# Design review of a minibinder against a bacterial PIN family toxin

An exposed phenylalanine, set on a helix among glutamates and leucines, marked the binding site on this target, a putative PIN family toxin from a bacterial toxin-antitoxin system. Every effect on binding described here was computed from predicted structures, and neither the effects nor the structures were measured.

Target sequence: MGSVKVRSVVIDTNVLVSALLFGGVPGKLIPLWKGRMIRPKASKEIIDEYLRVLAYPKLQLSEEEINFLLYYEILPYFEIVRIKEGPTLVVKDPSDDKFIRCAQAAGARIIISGDQHLLKLSPYLKIQILSPSDFLAQQERA

Starting design, 82 residues: NDDIDETTEPGRARTQAHARMVIHRADRVRAKDPAAFEEVLAMLGLSSREALQQIEAKELMRRVRALGSFREMMAYLQSLLQ

Structure prediction before any mutation:
């Protein structure tokens, strides 16, 4: 196989948290982004949501543990992109607009999500929205 | 001592976070002093850096705790960076 372009992806919050804290199928994404075989993209709004969910009291993570995940597992591998403001894109769940806006701003053609509201929008223009398992199967066929 | 109950969601999350912290600091040791890193692998019963990257978090932390504690392992690794 000749040179293969590394695909840019936007990773929804539940997939990111599952990958970092619970492993399983989402956990298989971590070697891919650490090995730079995929290029994760995020906006400030997405990073803020990652932190908010990691800080949920029921997870009982300390500030040290959360800061480690952010500064050593996420930020070194994720490209932070600027988002332009615009009208609501997803009427039923406006909170999901941030992932679509990030993918558009970053030129990413893939969103990795297990959220049925996002998955039902696929394809959204040129953006494919895939579950972690479907993405990993697609990545392996290359 | 910090006994983590890995049958609970918080216990599993903390075990995973601790394993990532151990692996990260061990990789820093490898970058500075590869011979010291080989001793770390031997202490953990691992044959290679690849094995360290692939080991399940629960099993890695079981081995770390068999040697002492998470905090003692982190302090030991830090001492190898100094």
């Amino acid at each position: 196989m000749g040179s293969v372009k590394v695909r840019s992806v936007v990773i929804d919050t539940n997939v990111l948290v599952s990958a970092l804290l619970f492993g399983g199928v989402p956990g298989k994404l971590i070697p891919l982004w650490k090995g730079r075989m995929i290029r994760p993209k995020a906006s400030k709004e997405i990073i803020d949501e990652y932190l908010r969910v990691l800080a949920y009291p029921k997870l009982q993570l300390s500030e040290e543990e959360i800061n480690f995940l952010l500064y050593y597992e996420i930020l070194p591998y994720f490209e932070i992109v600027r988002i332009k403001e615009g009208p609501t894109l997803v009427v039923k769940d406006p909170s999901d607009d941030k992932f679509i806006r990030c993918a558009q701003a970053a030129g990413a053609r893939i969103i990795i999500s297990g959220d049925q509201h996002l998955l039902k929008l696929s394809p959204y223009l040129k953006i494919q929205i895939l579950s972690p398992s479907d993405f990993l199967a697609q990545q392996e066929r290359a | 001592n910090d006994d983590i109950d890995e049958t609970t969601e918080p216990g599993r999350a903390r075990t995973q976070a601790h394993a990532r912290m151990v692996i990260h600091r061990a990789d820093r040791v490898r970058a500075k002093d590869p011979a010291a890193f080989e001793e770390v692998l031997a202490m953990l019963g691992l044959s290679s850096r690849e094995a360290l990257q692939q080991i399940e978090a629960k099993e890695l932390m079981r081995r770390v705790r068999a040697l002492g504690s998470f905090r003692e392992m982190m302090a030991y690794l830090q001492s190898l960076l100094q």

The binder laid its first helix across the site, from Glu9 beside the target's Phe22 to His24 against the target's Phe68 and Tyr72. From the binder's fifth helix, Arg71 formed a salt bridge with target Glu64. Each mutant was compared with its parent, the best design up to that point.

1. Serine in place of the binder's Arg20 sharply decreased predicted affinity. The arginine had hydrogen-bonded to the target backbone at Ala19 and Leu20 and formed a salt bridge with Glu73. Serine, apparently too short to reach these partners properly, only grazed the target's Phe68 and Glu73.

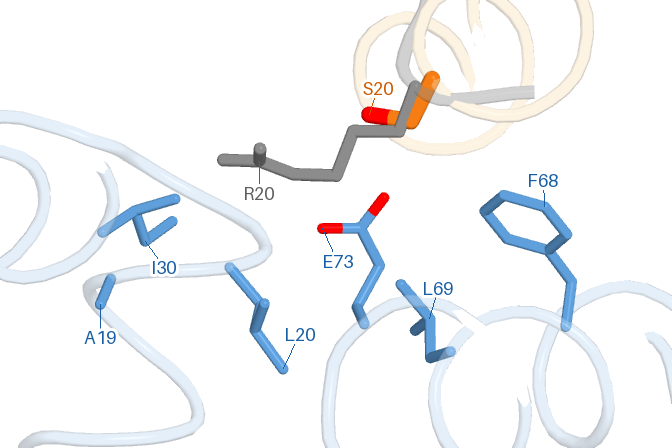
Serine (orange) in place of Arg20 (gray), with target residues including Ala19, Leu20 and Glu73 in blue. The close-ups each come from a single predicted structure, whose polar contacts are dashed; the text follows the consensus of the predictions, so the two can differ.

2. With tyrosine in place of Arg14 and arginine in place of His18, the mutant was far less likely to bind, by the model. Both original residues had engaged target Glu65, Arg14 by a salt bridge and His18 by a hydrogen bond. No reliable complex emerged, and the effects of the two substitutions could not be separated.

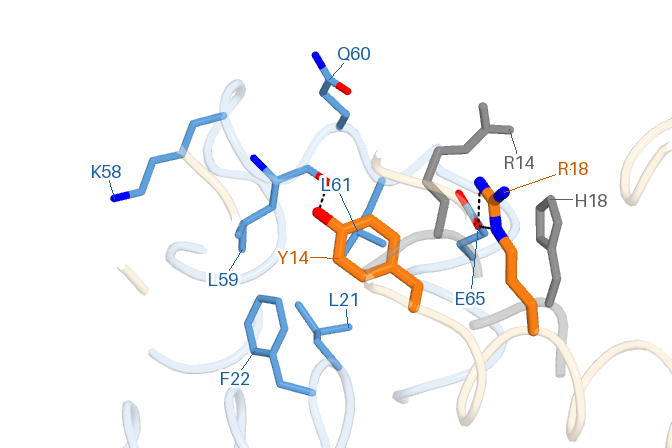
Tyrosine in place of Arg14 and arginine in place of His18, near target Gln60, Leu61 and Glu65.

3. Histidine in place of the binder's Met21 underperformed badly in silico. Methionine had rested against the target's Glu64 and Phe68, whereas the mutant could not be placed with confidence. A rigid, polar ring probably suited that surface less than a flexible, nonpolar chain.

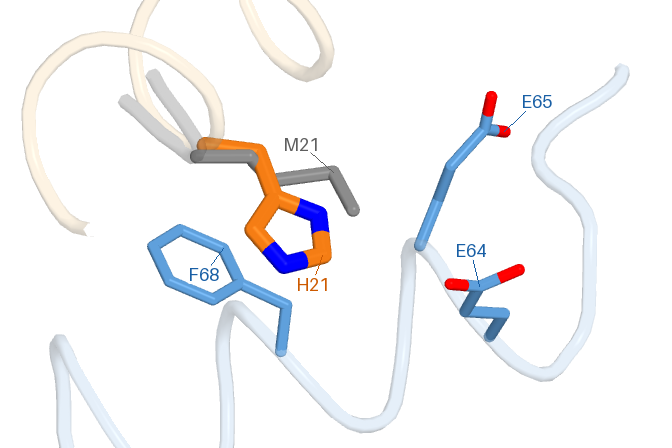
Histidine in place of Met21, beside target Glu64, Glu65 and Phe68.

4. Glycine in place of Thr7, together with glutamate in place of Gln78, increased predicted affinity. Neither position, one in a binder loop and the other in the fifth helix, made lasting contact with the target before or after. The contacts therefore did not explain the gain, and neither substitution could be credited alone. This mutant became the parent.

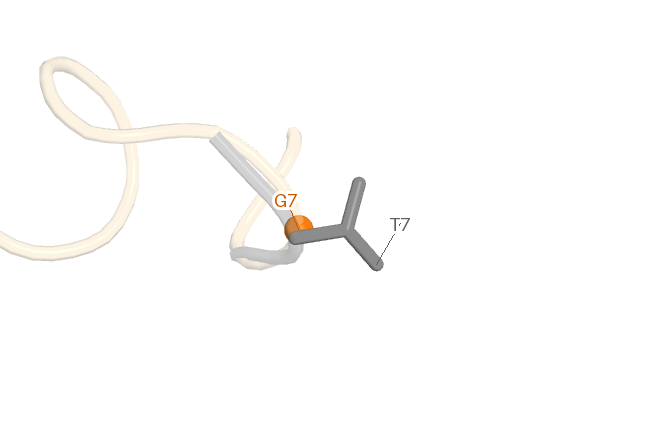
Glycine in place of Thr7, with no target residue near enough to show.

5. Glutamate in place of Pro10, early in the first helix, made binding much less likely, by the model. Proline had leaned on target Gln60. Glutamate reached Leu59 as well, and binder Glu9 gained a salt bridge to target Lys58. These added contacts left the decline unexplained.

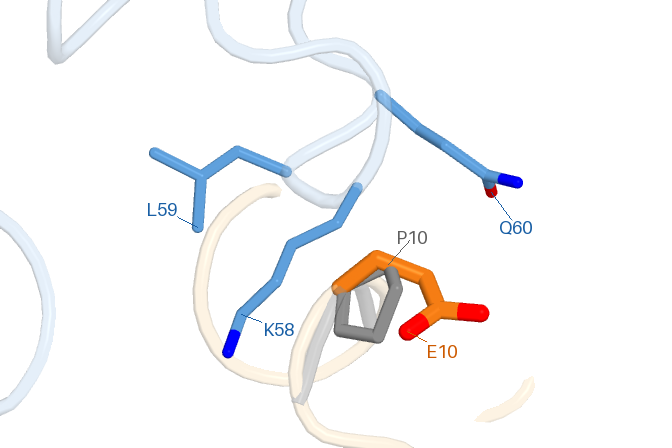
Glutamate in place of Pro10, by target Lys58, Leu59 and Gln60.

6. A mutant with lysine in place of Pro10 and phenylalanine in place of Ala17 greatly underperformed in silico. Lysine only brushed the target from Lys58 to Gln60. Where alanine had touched target Glu65, the ring also met Leu21, Leu61, Phe68 and Leu69. The binder shifted, and although its Arg14 gained a hydrogen bond to the target backbone, its Ala13 and Gln16 left target Leu21 and its His18 stopped packing against Glu65. The ring may have wedged the helix aside, but the lysine could also have contributed.

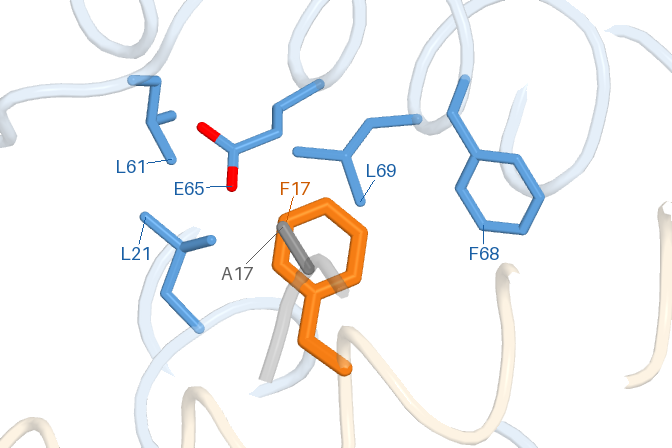
Phenylalanine in place of Ala17, among target Leu21, Leu61, Glu65, Phe68 and Leu69.

7. Tryptophan in place of Arg71 caused a large decrease in predicted affinity. In this parent the arginine only skimmed target Glu64, yet the mutant had no dependable binding position. A positive charge near that acidic residue may have mattered even without close contact.

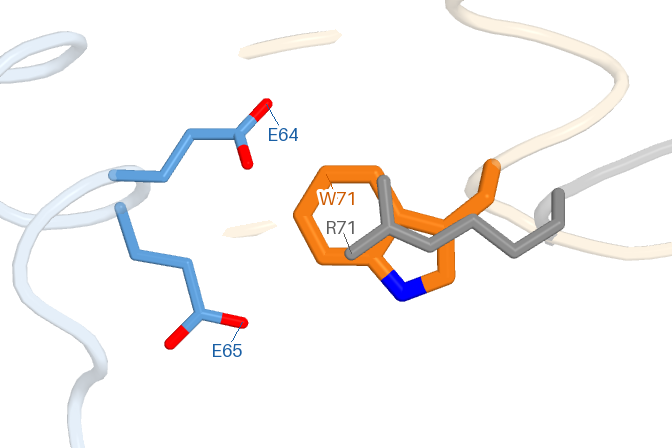
Tryptophan in place of Arg71, near target Glu64 and Glu65.

8. With valine in place of Ala13, the design was far less likely to bind, by the model. Alanine had sat against the target's Leu21 and Phe22, and valine kept both while adding Leu59 and Leu61. The branched side chain probably crowded a hydrophobic recess that a methyl group already filled.

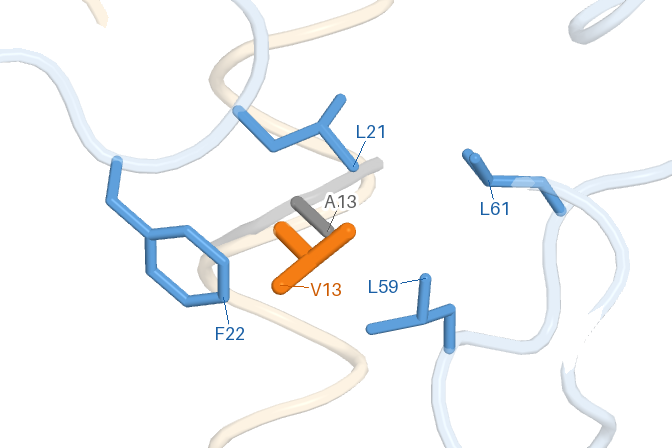
Valine in place of Ala13, among target Leu21, Phe22, Leu59 and Leu61.

9. Serine in place of His18 underperformed the parent by a wide margin in silico. Histidine had both packed against target Glu65 and hydrogen-bonded to it, while the shorter serine hardly reached it. A new hydrogen bond from binder Arg14 to the backbone of target Gln60 apparently did not compensate.

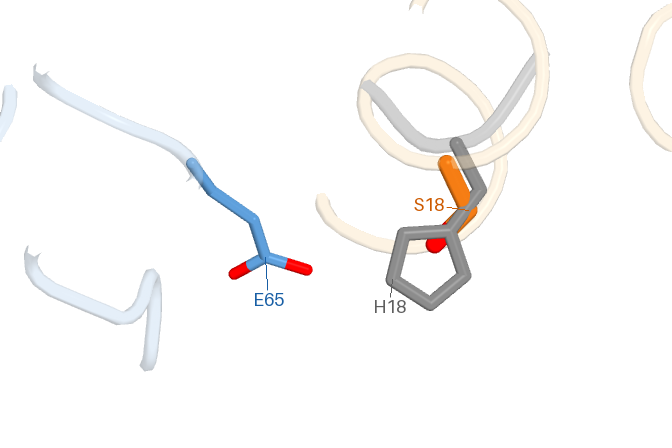
Serine in place of His18, opposite target Glu65.

10. Tyrosine in place of His18 also decreased predicted affinity steeply, and no convincing complex was found. Tyrosine can donate a hydrogen bond, but its hydroxyl lies farther out than histidine's nitrogens. Taken with the serine result, this suggested that histidine had the reach that suited target Glu65.

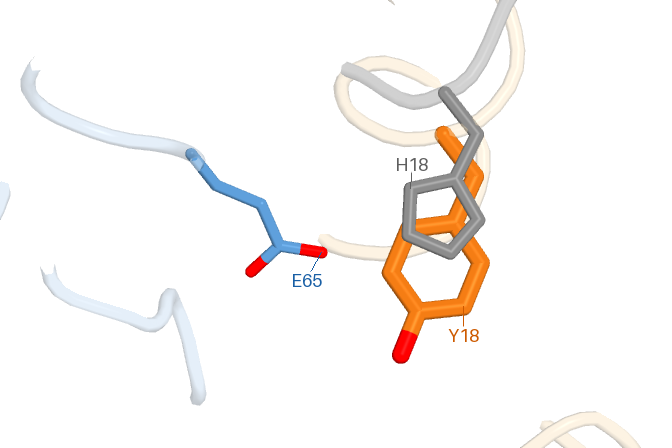
Tyrosine in place of His18, opposite target Glu65.

11. Asparagine in place of Arg14 left the design much less likely to bind, by the model. It traded a salt bridge with target Glu65 and packing against Gln60 for a hydrogen bond to the Gln60 backbone. Binder Glu9 also lost contact with target Phe22, and binder Arg20 lost its bond to target Ala19. The charge pair seemed to help seat the whole helix.

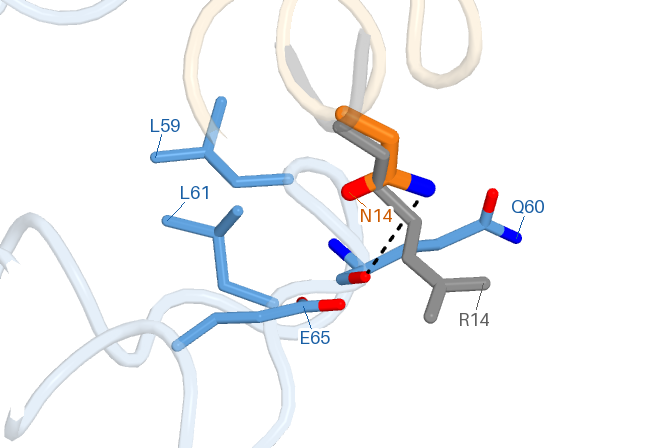
Asparagine in place of Arg14, with target Leu59, Gln60, Leu61 and Glu65.

12. With isoleucine in place of His24, predicted affinity decreased greatly. Histidine had lain against the target's Phe68 and Tyr72, while the mutant's placement was uncertain. A flat ring plausibly matched those aromatic residues better than a branched aliphatic chain.

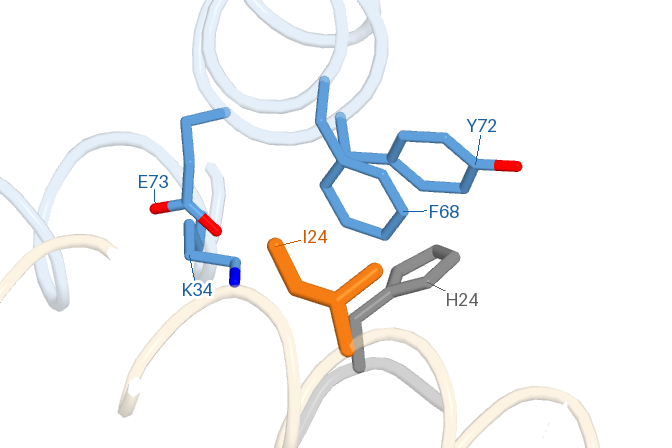
Isoleucine in place of His24, near target Phe68 and Tyr72.

13. Isoleucine in place of Arg71 underperformed heavily in silico. The arginine's light touch on target Glu64 gave way to no consistent contact. Like tryptophan, isoleucine removed the positive charge, which again pointed to a possible electrostatic role.

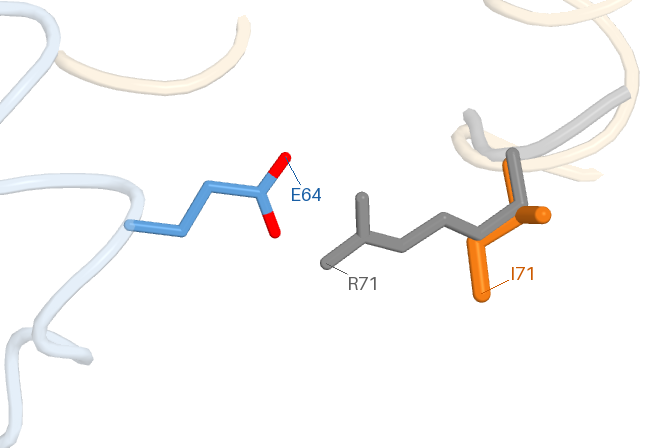
Isoleucine in place of Arg71, with target Glu64.

14. Alanine in place of Pro10 made the design more likely to bind, by the model. Alanine kept the contact with target Gln60 and added Leu59, while binder Glu9 formed a salt bridge with target Lys58. Glutamate had gained the same contacts with the opposite outcome, so the benefit may have depended on alanine being small, uncharged and well suited to a helix. The substitution was carried forward.

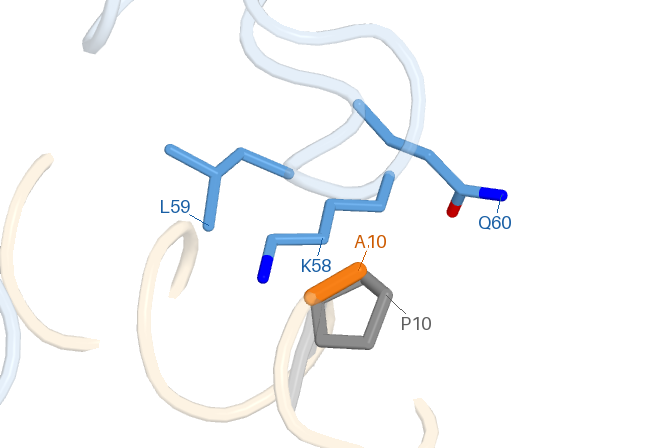
Alanine in place of Pro10, by target Lys58, Leu59 and Gln60.

15. Valine in place of Ala17 outperformed the parent in silico. Alanine had made only glancing contact with the target's Leu61 and Glu65, whereas valine settled against Glu65 and Leu69. It probably filled spare room without displacing the helix, although binder Arg14 no longer rested on target Gln60. This mutant became the parent.

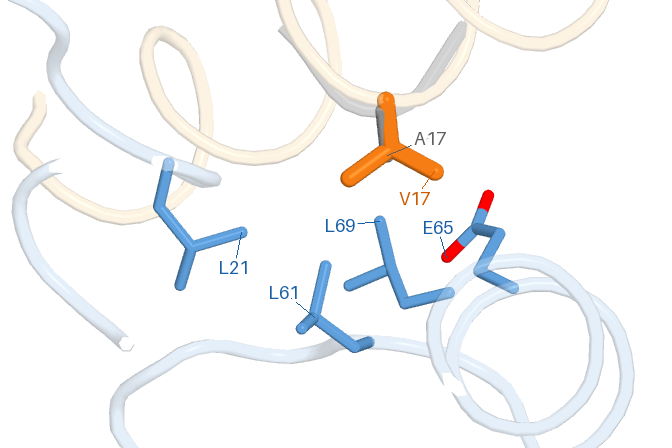
Valine in place of Ala17, among target Leu21, Leu61, Glu65 and Leu69.

16. Glutamate in place of the binder's Arg20 decreased predicted affinity. Contact with target Phe68 survived, but the hydrogen bonds to the backbone of Ala19 and Leu20 were lost, and the salt bridge with Glu73 became a meeting of like charges. Removing a positive charge from beside target Lys34 apparently did not offset this.

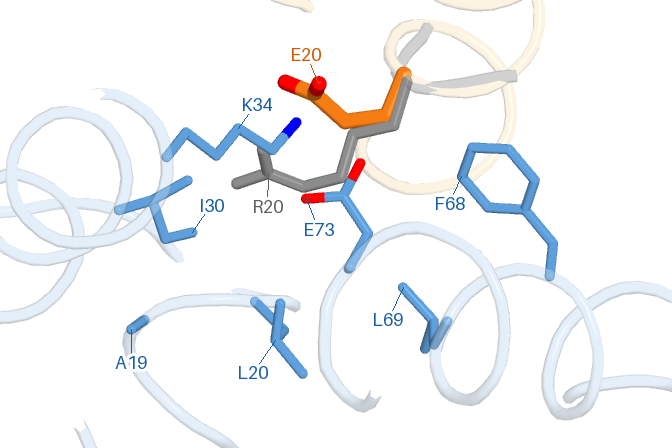
Glutamate in place of Arg20, with target Ala19, Leu20, Lys34, Phe68 and Glu73.

17. Tyrosine in place of Val17 made binding far less likely, by the model. The ring left target Glu65, lay against Phe68, Leu69 and Glu73, and hydrogen-bonded to the Leu20 backbone. The binder moved and picked up other contacts, but its Glu9 lost the target's Phe22 and Lys58, and its Ala10 lost target Leu59. As with phenylalanine, an aromatic side chain seemed too large for this position.

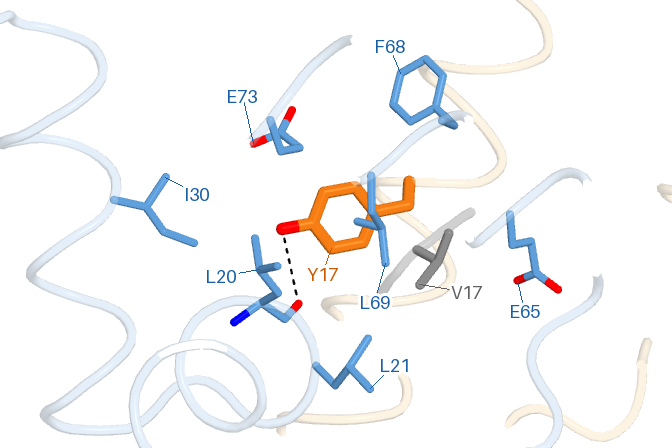
Tyrosine in place of Val17, with target Leu20, Glu65, Phe68, Leu69 and Glu73.

The best design was mutant 15, which far outperformed the starting design in silico. It carried glycine in place of Thr7, alanine in place of Pro10, valine in place of Ala17 and glutamate in place of Gln78, and its interface was predicted with confidence.

Final sequence: NDDIDEGTEAGRARTQVHARMVIHRADRVRAKDPAAFEEVLAMLGLSSREALQQIEAKELMRRVRALGSFREMMAYLESLLQ

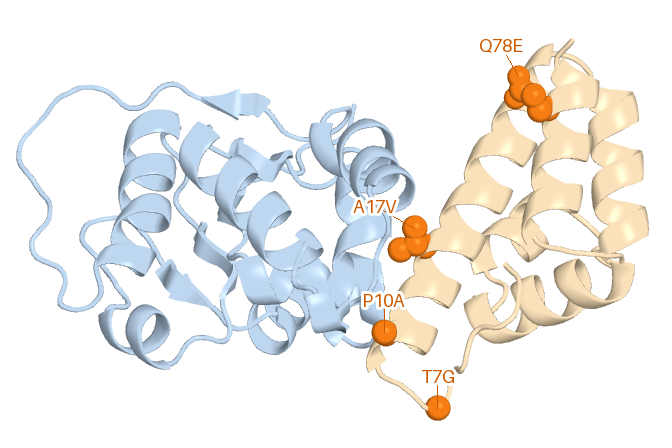
The final complex, with the target in pale blue, the binder in pale orange and the substituted side chains as orange spheres.

The predictions favored a helix with small nonpolar side chains facing the target's hydrophobic patch: alanine at binder position 10 against Leu59, alanine at 13 against Leu21 and Phe22, and valine at 17 against Leu69. Farther along, they favored the binder's flexible Met21 and flat His24 against target Phe68. Binder Glu9 and Gln16 also contacted the target but were never varied.

For the target's glutamates, the predictions favored positive charges and hydrogen-bond donors of suitable length: Arg14 and His18 for Glu65, Arg71 for Glu64, and Arg20 for both Glu73 and the nearby target backbone. They disfavored replacing any of these, putting larger or charged residues at 10, adding bulk at 13, or placing an aromatic ring at 17. Extra contacts alone were a poor guide to predicted affinity, especially when the helix moved to make them.